# An antibody meets RsfS, one side chain at a time

The starting design is an antibody Fv that lays its heavy-chain loops across the sheet and neighbouring helices of ribosomal silencing factor RsfS, with its light chain along one edge. Every structure and effect on binding here comes from computation rather than experiment.

Target: MTSLELAKEAAKILDSKKGIDIQAIGVREVTTLADYFVIAAGGSGTQVKALADEVEFQFKQLGISPNHIEGHRSNTWILLDYGNVVVHVFLKETRDFYDLERLWQDGEQIDLSSVLE

Starting design: VH: QVQLVQSGAEVKKPGASVKVSCKASGYIFALLLIHWVRQAPGQGLEWMGRISLLIGTTKYAPRLQDRVTMTRDTSTSTVYMELSSLRSEDTAVYYCARDEFMSLEYWGQGTTVTVSS VL: DVVMTQSPLSLPVTLGQPASISCKSSQSVVYSKGFVNLNWFQQRPGQSPRRLIYWASDRASGVPDRFSGSGSGTDFTLKISRVEAEDVGVYYCMQLRHYPSTFGQGTRLEIK

Co-folded model of the target and the binder:
Amino acid sequence: MTSLELAKEAAKILDSKKGIDIQAIGVREVTTLADYFVIAAGGSGTQVKALADEVEFQFKQLGISPNHIEGHRSNTWILLDYGNVVVHVFLKETRDFYDLERLWQDGEQIDLSSVLE
Amino acid sequence: QVQLVQSGAEVKKPGASVKVSCKASGYIFALLLIHWVRQAPGQGLEWMGRISLLIGTTKYAPRLQDRVTMTRDTSTSTVYMELSSLRSEDTAVYYCARDEFMSLEYWGQGTTVTVSS
Amino acid sequence: DVVMTQSPLSLPVTLGQPASISCKSSQSVVYSKGFVNLNWFQQRPGQSPRRLIYWASDRASGVPDRFSGSGSGTDFTLKISRVEAEDVGVYYCMQLRHYPSTFGQGTRLEIK
């Protein structure tokens, strides 16, 4: 499974659990740490955790385990590091503070219309 | 373990510039923001701004935005804060601090900048 | 700018007695129900600041349980249940909810 395919699969999983404002950003020209960021928001800390847990669960069914998981105990931001693909799930109210799209504005916006409903 | 190590003390004349470095070590990921905070002798803490270590995007305190510039070098995991047109009231200890989940968890050791004629 | 107002600014305390520091913000620092961006730092003499409390009430790693934070909206409190000699220093509250980020004036805790 390519990094792009994995990024789109993460977006699909986040969408299936009603993730808010789901985006994928190609970052190869910006950093060497990853190829893609996948970003979504949840409406509550409980939903943030549920979204991240579902990505981890479904990727485990594909034989894919994260290199690293970061998260605040209040679930305001959870990060899943899959090497070339990094998934970020934010509490919606805190997402604007970081404004991840502006931080990666030189990245490639990935068309997710084929995988989102 | 995350560690922030700053450059050494500086003595400057009014009108000069100073550039302080802050090197991050330990686990570092693309969304880490480094804040700069200064403390004049006998005074409280003043937020100066922040920079993304890996992307380089910045926000500056409005009172300083005409004189402060923050940059980074991703190859050395180092951020820099430059303050120009120095005045005696810029005499302070300058700290860098890592933003982790909207809180300043790790602080550098501080860099004393003295501005005197 | 959001003004963070601490009281008292000077706090002499007898060893073993409780201490309480108030921090009031000029605007709400709440993101959503239960999520509050209010931080407390301790600065011992000659040292860098150290995080004590984040999100109003969460104790940072390695911080003794005699430290606790509480509050909501605009009114916050840092408490030390029994003051020890090592607690001497200046305590700051800080918000990251609003641009620019701002600190309180500091509260100097001294042993009497």
């Amino acid at each position: 499974m390519t990094s792009l395919e994995l990024a789109k699969e993460a977006a699909k999983i986040l969408d299936s659990k009603k993730g808010i404002d789901i985006q994928a950003i190609g970052v190869r020209e910006v950093t060497t740490l990853a190829d893609y960021f996948v970003i979504a928001a949840g409406g509550s800390g409980t939903q943030v955790k549920a979204l991240a847990d579902e990505v981890e669960f479904q990727f485990k069914q594909l034989g894919i385990s994260p290199n690293h998981i970061e998260g605040h105990r209040s679930n305001t931001w959870i990060l899943l590091d899959y090497g070339n693909v990094v998934v970020h799930v934010f509490l919606k109210e805190t997402r604007d503070f970081y404004d991840l799209e502006r931080l990666w504005q030189d990245g490639e916006q990935i068309d997710l219309s084929s995988v989102l409903e | 373990q995350v560690q922030l190590v700053q450059s050494g003390a500086e003595v400057k004349k009014p009108g000069a510039s100073v550039k302080v470095s802050c090197k991050a070590s330990g686990y570092i990921f693309a969304l880490l923001l480094i804040h700069w905070v200064r403390q004049a002798p006998g005074q409280g803490l003043e937020w100066m701004g922040r920079i993304s270590l890996l992307i380089g995007t910045t926000k500056y305190a409005p009172r300083l935005q005409d004189r402060v510039t923050m940059t980074r070098d991703t190859s050395t995991s180092t951020v820099y804060m430059e303050l120009s047109s120095l005045r005696s009231e810029d005499t302070a200890v300058y700290y860098c601090a890592r933003d982790e989940f909207m809180s300043l968890e790790y602080w550098g050791q501080g860099t004393t900048v003295t501005v005197s004629s | 700018d959001v003004v963070m107002t601490q009281s008292p600014l000077s706090l002499p305390v007898t060893l073993g007695q409780p201490a309480s520091i108030s921090c009031k913000s000029s605007q709400s620092v709440v993101y959503s129900k239960g999520f509050v961006n209010l931080n407390w730092f301790q600065q011992r003499p000659g040292q860098s600041p150290r995080r004590l409390i984040y999100w109003a009430s969460d104790r940072a790693s390695g911080v003794p349980d005699r430290f606790s934070g509480s509050g909501s909206g605009t009114d916050f409190t840092l408490k030390i249940s029994r003051v020890e000699a090592e607690d001497v220093g200046v305590y700051y509250c800080m918000q990251l909810r609003h641009y620019p980020s701002t600190f309180g004036q500091g509260t100097r805790l001294e042993i009497k």

Numbering runs sequentially along each chain, not by an antibody scheme. Binder residues are marked heavy or light; the rest belong to the target.

Heavy F29, A30 and L31 cover a patch of sheet that includes F37, W77, L79 and H88. Heavy M102 meets the helix bearing F97 and Y98, while light Y31 rests against E93 and T94.

## The light-chain edge and the central patch

Step 1. Light G34 has no steady contact, and light Y54, in the framework, leans on H72. Does light G34→E/Y54→V outperform the starting design?

Prediction: Yes, it outperforms, and becomes the baseline, the best design so far and the one we mutate next.

Light E34 hydrogen-bonds to the G45 backbone, light V54 only grazes H72, and heavy M102 loses its packing with Y98. The new bond may outweigh the lost packing, though neither mutation is tested alone.

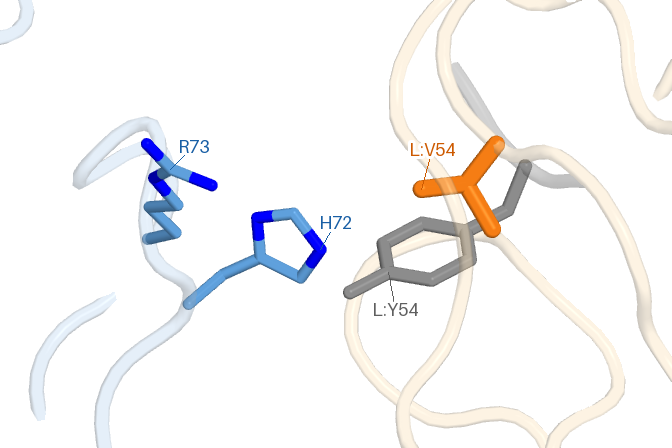
Light Y54→V near H72 and R73, with the old side chain gray, the new one orange and target residues blue. The close-ups each come from a single predicted structure, whose polar contacts are dashed; a bond that most other predictions lack is treated as absent in the text.

Step 2. Heavy L31 nestles among W77, H88, F90 and L100, light S32 brushes E93, and light L96 meets F97. If we introduce heavy L31→V/light S32→R/light L96→F, should the binder improve?

Prediction: No, expect a steep decline. The baseline stays.

The variant cannot be placed reliably, so contacts offer no explanation. Valine might underfill the patch, or phenylalanine might crowd F97.

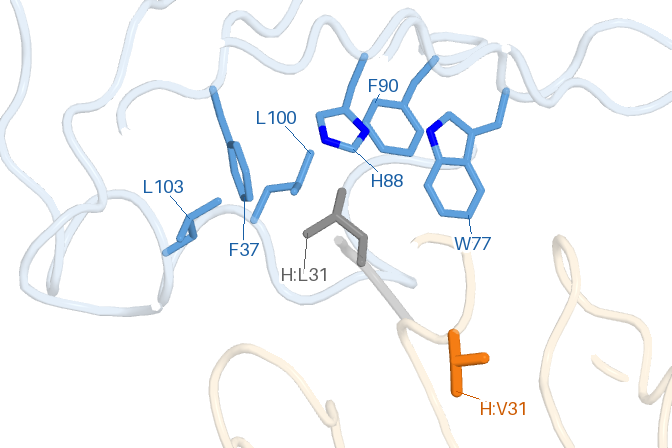
Heavy L31→V, overlaid on the baseline pose, among F37, W77, H88, F90 and L100.

Step 3. Heavy D99, in CDR-H3, lies against F97, and light Y31, in CDR-L1, against E93. Good or bad for binding: heavy D99→I/light Y31→S?

Prediction: Very bad, and both are dropped.

Again no trustworthy pose emerges. Serine may be too small to cover E93, but either mutation could be responsible.

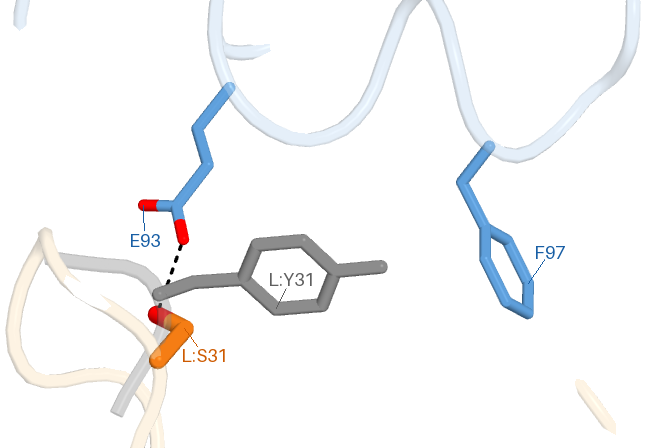
Light Y31→S beside E93 and F97.

Step 4. Light S32 only skims E93. Does light S32→R alone push affinity up or down?

Prediction: Down, so serine stays.

Arginine packs against E93 and forms a salt bridge with it. Heavy F29 also gains V86, and heavy D99 a hydrogen bond to Y98. These gains don't explain the decline; perhaps the ion pair fails to repay the cost of desolvating and ordering a long side chain.

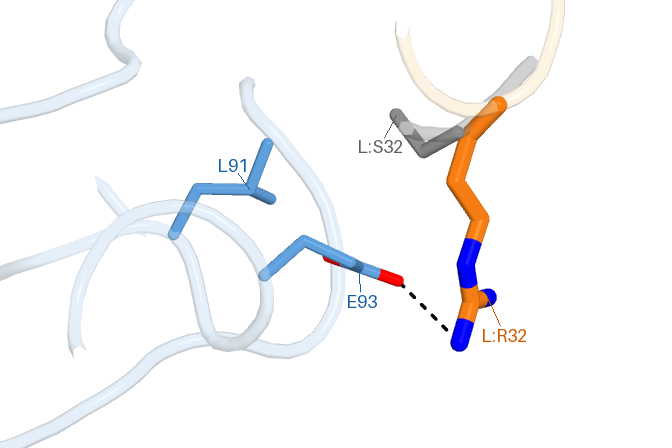
Light S32→R near L91 and E93.

Step 5. Light W55, in CDR-L2, rests on H72. Would ordering light W55→S give us a better binder?

Prediction: No, an equivalent one. The baseline keeps tryptophan.

Serine makes only glancing contact with H72 and S74, which suggests the big ring contributes little at this stage.

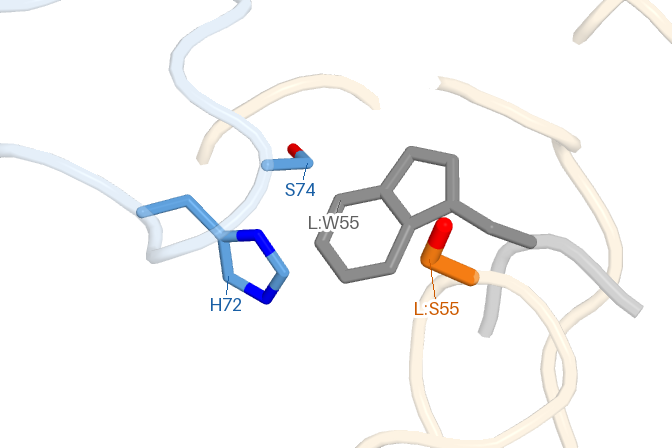
Light W55→S near H72 and S74.

## The heavy loops over the sheet

Step 6. In CDR-H1, heavy A30 sits on F37, while heavy L32 has no consistent target partner. Is binding enhanced by heavy A30→E/L32→Y?

Prediction: No, greatly diminished. Neither is kept.

The pose is too uncertain to read. A charge beside the nonpolar F37 could be costly, or tyrosine could distort the loop.

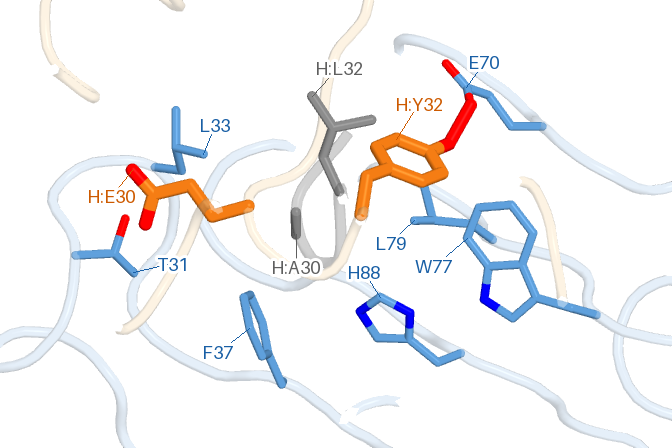
Heavy A30→E/L32→Y with target residues including F37, W77, L79 and H88.

Step 7. Heavy D99 touches F97, heavy F101 spans E70, G71, H72 and W77, and light E34 bonds to G45. Does heavy D99→F/heavy F101→V/light E34→S outperform the baseline?

Prediction: No, it underperforms and is set aside.

Heavy F99 reaches both F97 and Y98, but heavy V101 retains only H72, and light S34 loses the backbone bond. Heavy L31 also comes away from W77, H88 and F90. These losses plausibly outweigh the gains, which include extra packing by heavy F29 and light Y31.

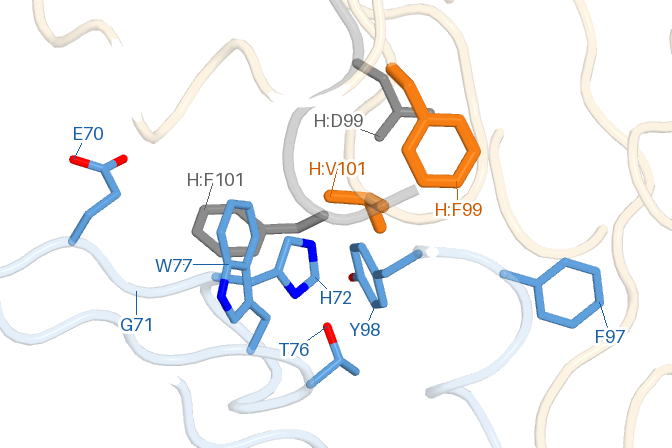
Heavy D99→F/F101→V with E70, H72, W77, F97 and Y98.

Step 8. Heavy L31 occupies its largely aromatic patch, and heavy L54, in CDR-H2, covers T31 and F37. If we introduce heavy L31→N/L54→S, should we expect improvement?

Prediction: No, expect a decline. Both leucines stay.

The pose shifts. Heavy N31 merely brushes H88, Y98 and L100, heavy S54 hardly reaches V30, T31 and L33, and heavy I55 loses R102. Small polar groups seem a poor match for this greasy surface, though the two effects can't be separated.

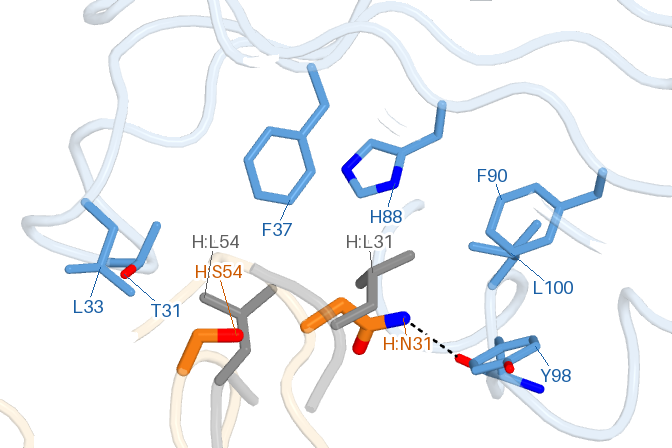
Heavy L31→N/L54→S near T31, F37, H88, F90 and L100.

## Around E93, T76 and L79

Step 9. Light Y31 lays its ring against E93. Good or bad for binding: light Y31→L?

Prediction: Good. This is the new baseline.

Leucine keeps the E93 contact, while heavy Y27 gains E70 and heavy D99 hydrogen-bonds to Y98. A more compact nonpolar side chain may let the rest of the interface settle.

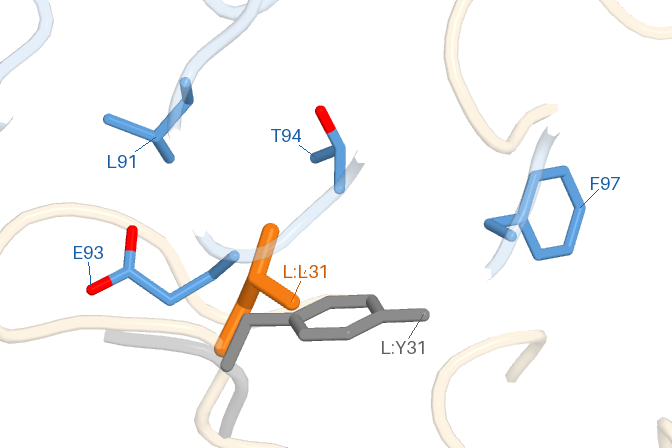
Light Y31→L near L91, E93, T94 and F97.

Step 10. Heavy F101 now lies across E70, G71 and W77, with a backbone hydrogen bond to Y98. Does heavy F101→N move affinity up or down?

Prediction: Up, and the mutation is carried forward.

Asparagine preserves the backbone bond and adds a hydrogen bond to T76. The ring's packing goes, as does heavy M102's contact with T94. A well-placed polar partner for T76, which valine could not supply, appears to be worth more than bulk.

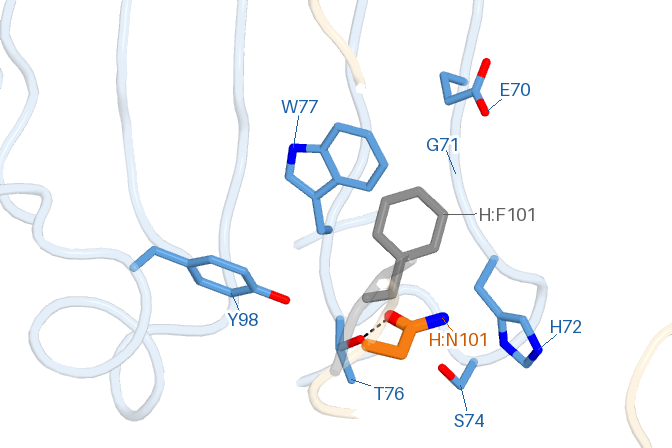
Heavy F101→N among E70, G71, T76, W77 and Y98.

Step 11. Heavy F29 contacts target L33, A34, L79 and V86. Would ordering heavy F29→M give us a better binder?

Prediction: No, an equivalent one, so phenylalanine remains.

Methionine holds just L79 and V86. Elsewhere, heavy I55 loses L103 and heavy E105 approaches the like-charged E70. A flexible hydrophobic chain seems able to stand in for the ring.

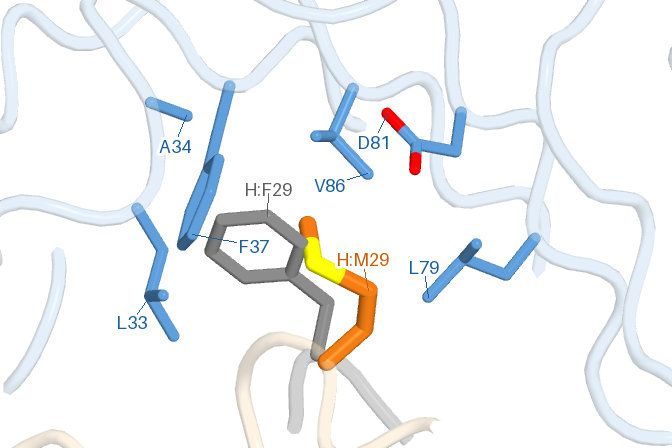
Heavy F29→M near target L33, A34, L79 and V86.

## Along the helices

Step 12. Heavy I55, in CDR-H2, meets R102 and L103. Heavy D99 touches F97 and bonds to Y98, while light V54 has no steady contact. Is binding enhanced by heavy I55→L/heavy D99→F/light V54→Y?

Prediction: Yes, enhanced. All three enter the baseline.

Heavy L55 adds target D99 to its contacts, heavy F99 packs against F97 and Y98, and the restored light Y54 grazes R73 and S74. Heavy L31 regains L100, although heavy L33, heavy R50 and light L96 lose their contacts with F97. Better nonpolar packing along the helices is a plausible reason, but no single mutation can claim it: heavy D99→F also appears in step 7's decline.

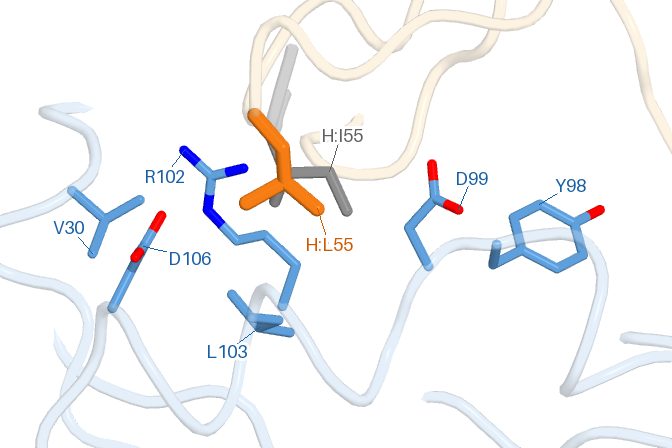
Heavy I55→L near target D99, R102 and L103.

Step 13. Light L31 rests against E93. Does light L31→N outperform the baseline?

Prediction: No, it underperforms by a wide margin. Leucine stays.

Asparagine leaves E93 and only skims F97. Heavy M102 regains T94, but heavy L54 loses V30. The position probably needs a nonpolar surface against the carbon stem of E93.

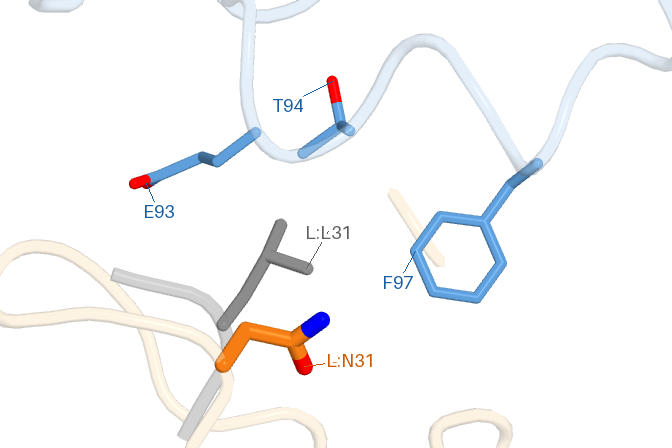
Light L31→N beside E93, T94 and F97.

Step 14. Light L31 still has E93 as its packing partner. If we introduce light L31→F, should the binder improve?

Prediction: No, expect a decline. The baseline holds.

Phenylalanine touches E93, T94 and F97, so lost contact isn't the explanation. Since tyrosine also trails leucine, a rigid ring may simply fit less comfortably here.

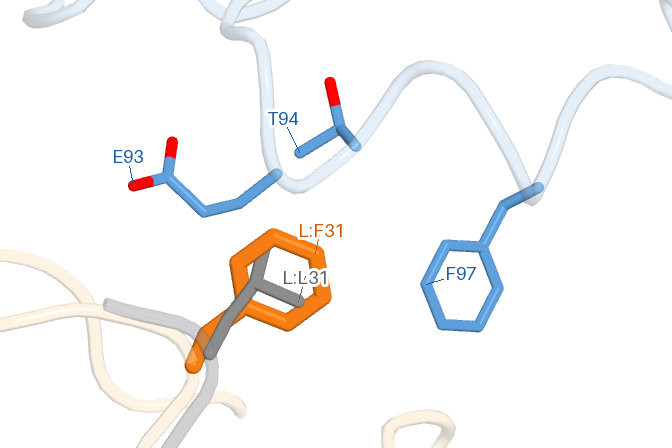
Light L31→F beside E93, T94 and F97.

## The whole interface

The best design comes from step 12 and is predicted to bind far better than the start, with a confidently modelled interface. It carries heavy I55→L/D99→F/F101→N and light Y31→L/G34→E; light position 54 is back to tyrosine.

Final design: VH: QVQLVQSGAEVKKPGASVKVSCKASGYIFALLLIHWVRQAPGQGLEWMGRISLLLGTTKYAPRLQDRVTMTRDTSTSTVYMELSSLRSEDTAVYYCARFENMSLEYWGQGTTVTVSS VL: DVVMTQSPLSLPVTLGQPASISCKSSQSVVLSKEFVNLNWFQQRPGQSPRRLIYWASDRASGVPDRFSGSGSGTDFTLKISRVEAEDVGVYYCMQLRHYPSTFGQGTRLEIK

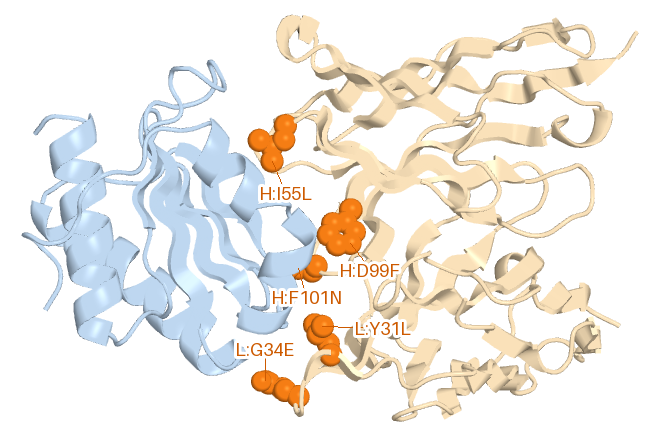
The final complex, with RsfS pale blue, the binder pale orange and side chains that differ from the start as orange spheres.

Against RsfS, the predictions favor a hydrophobic centre. Heavy F29, A30, L31 and L54 cover the sheet and its adjoining loop, with methionine tolerated at heavy 29. Heavy L55, F99 and M102 line the helices, though the first two are supported only as part of a combination.

Around that centre, they favor well-placed hydrogen bonds: heavy N101 to T76 and, less certainly, light E34 to the G45 backbone. At light 31, they prefer leucine to either aromatic ring tried, and strongly to asparagine.

They argue against arginine at light 32, despite its salt bridge, and against the combinations that shrink heavy L31, make it polar or put a charge at heavy 30. On this modelled surface, a side chain's fit seems to matter more than how much it touches.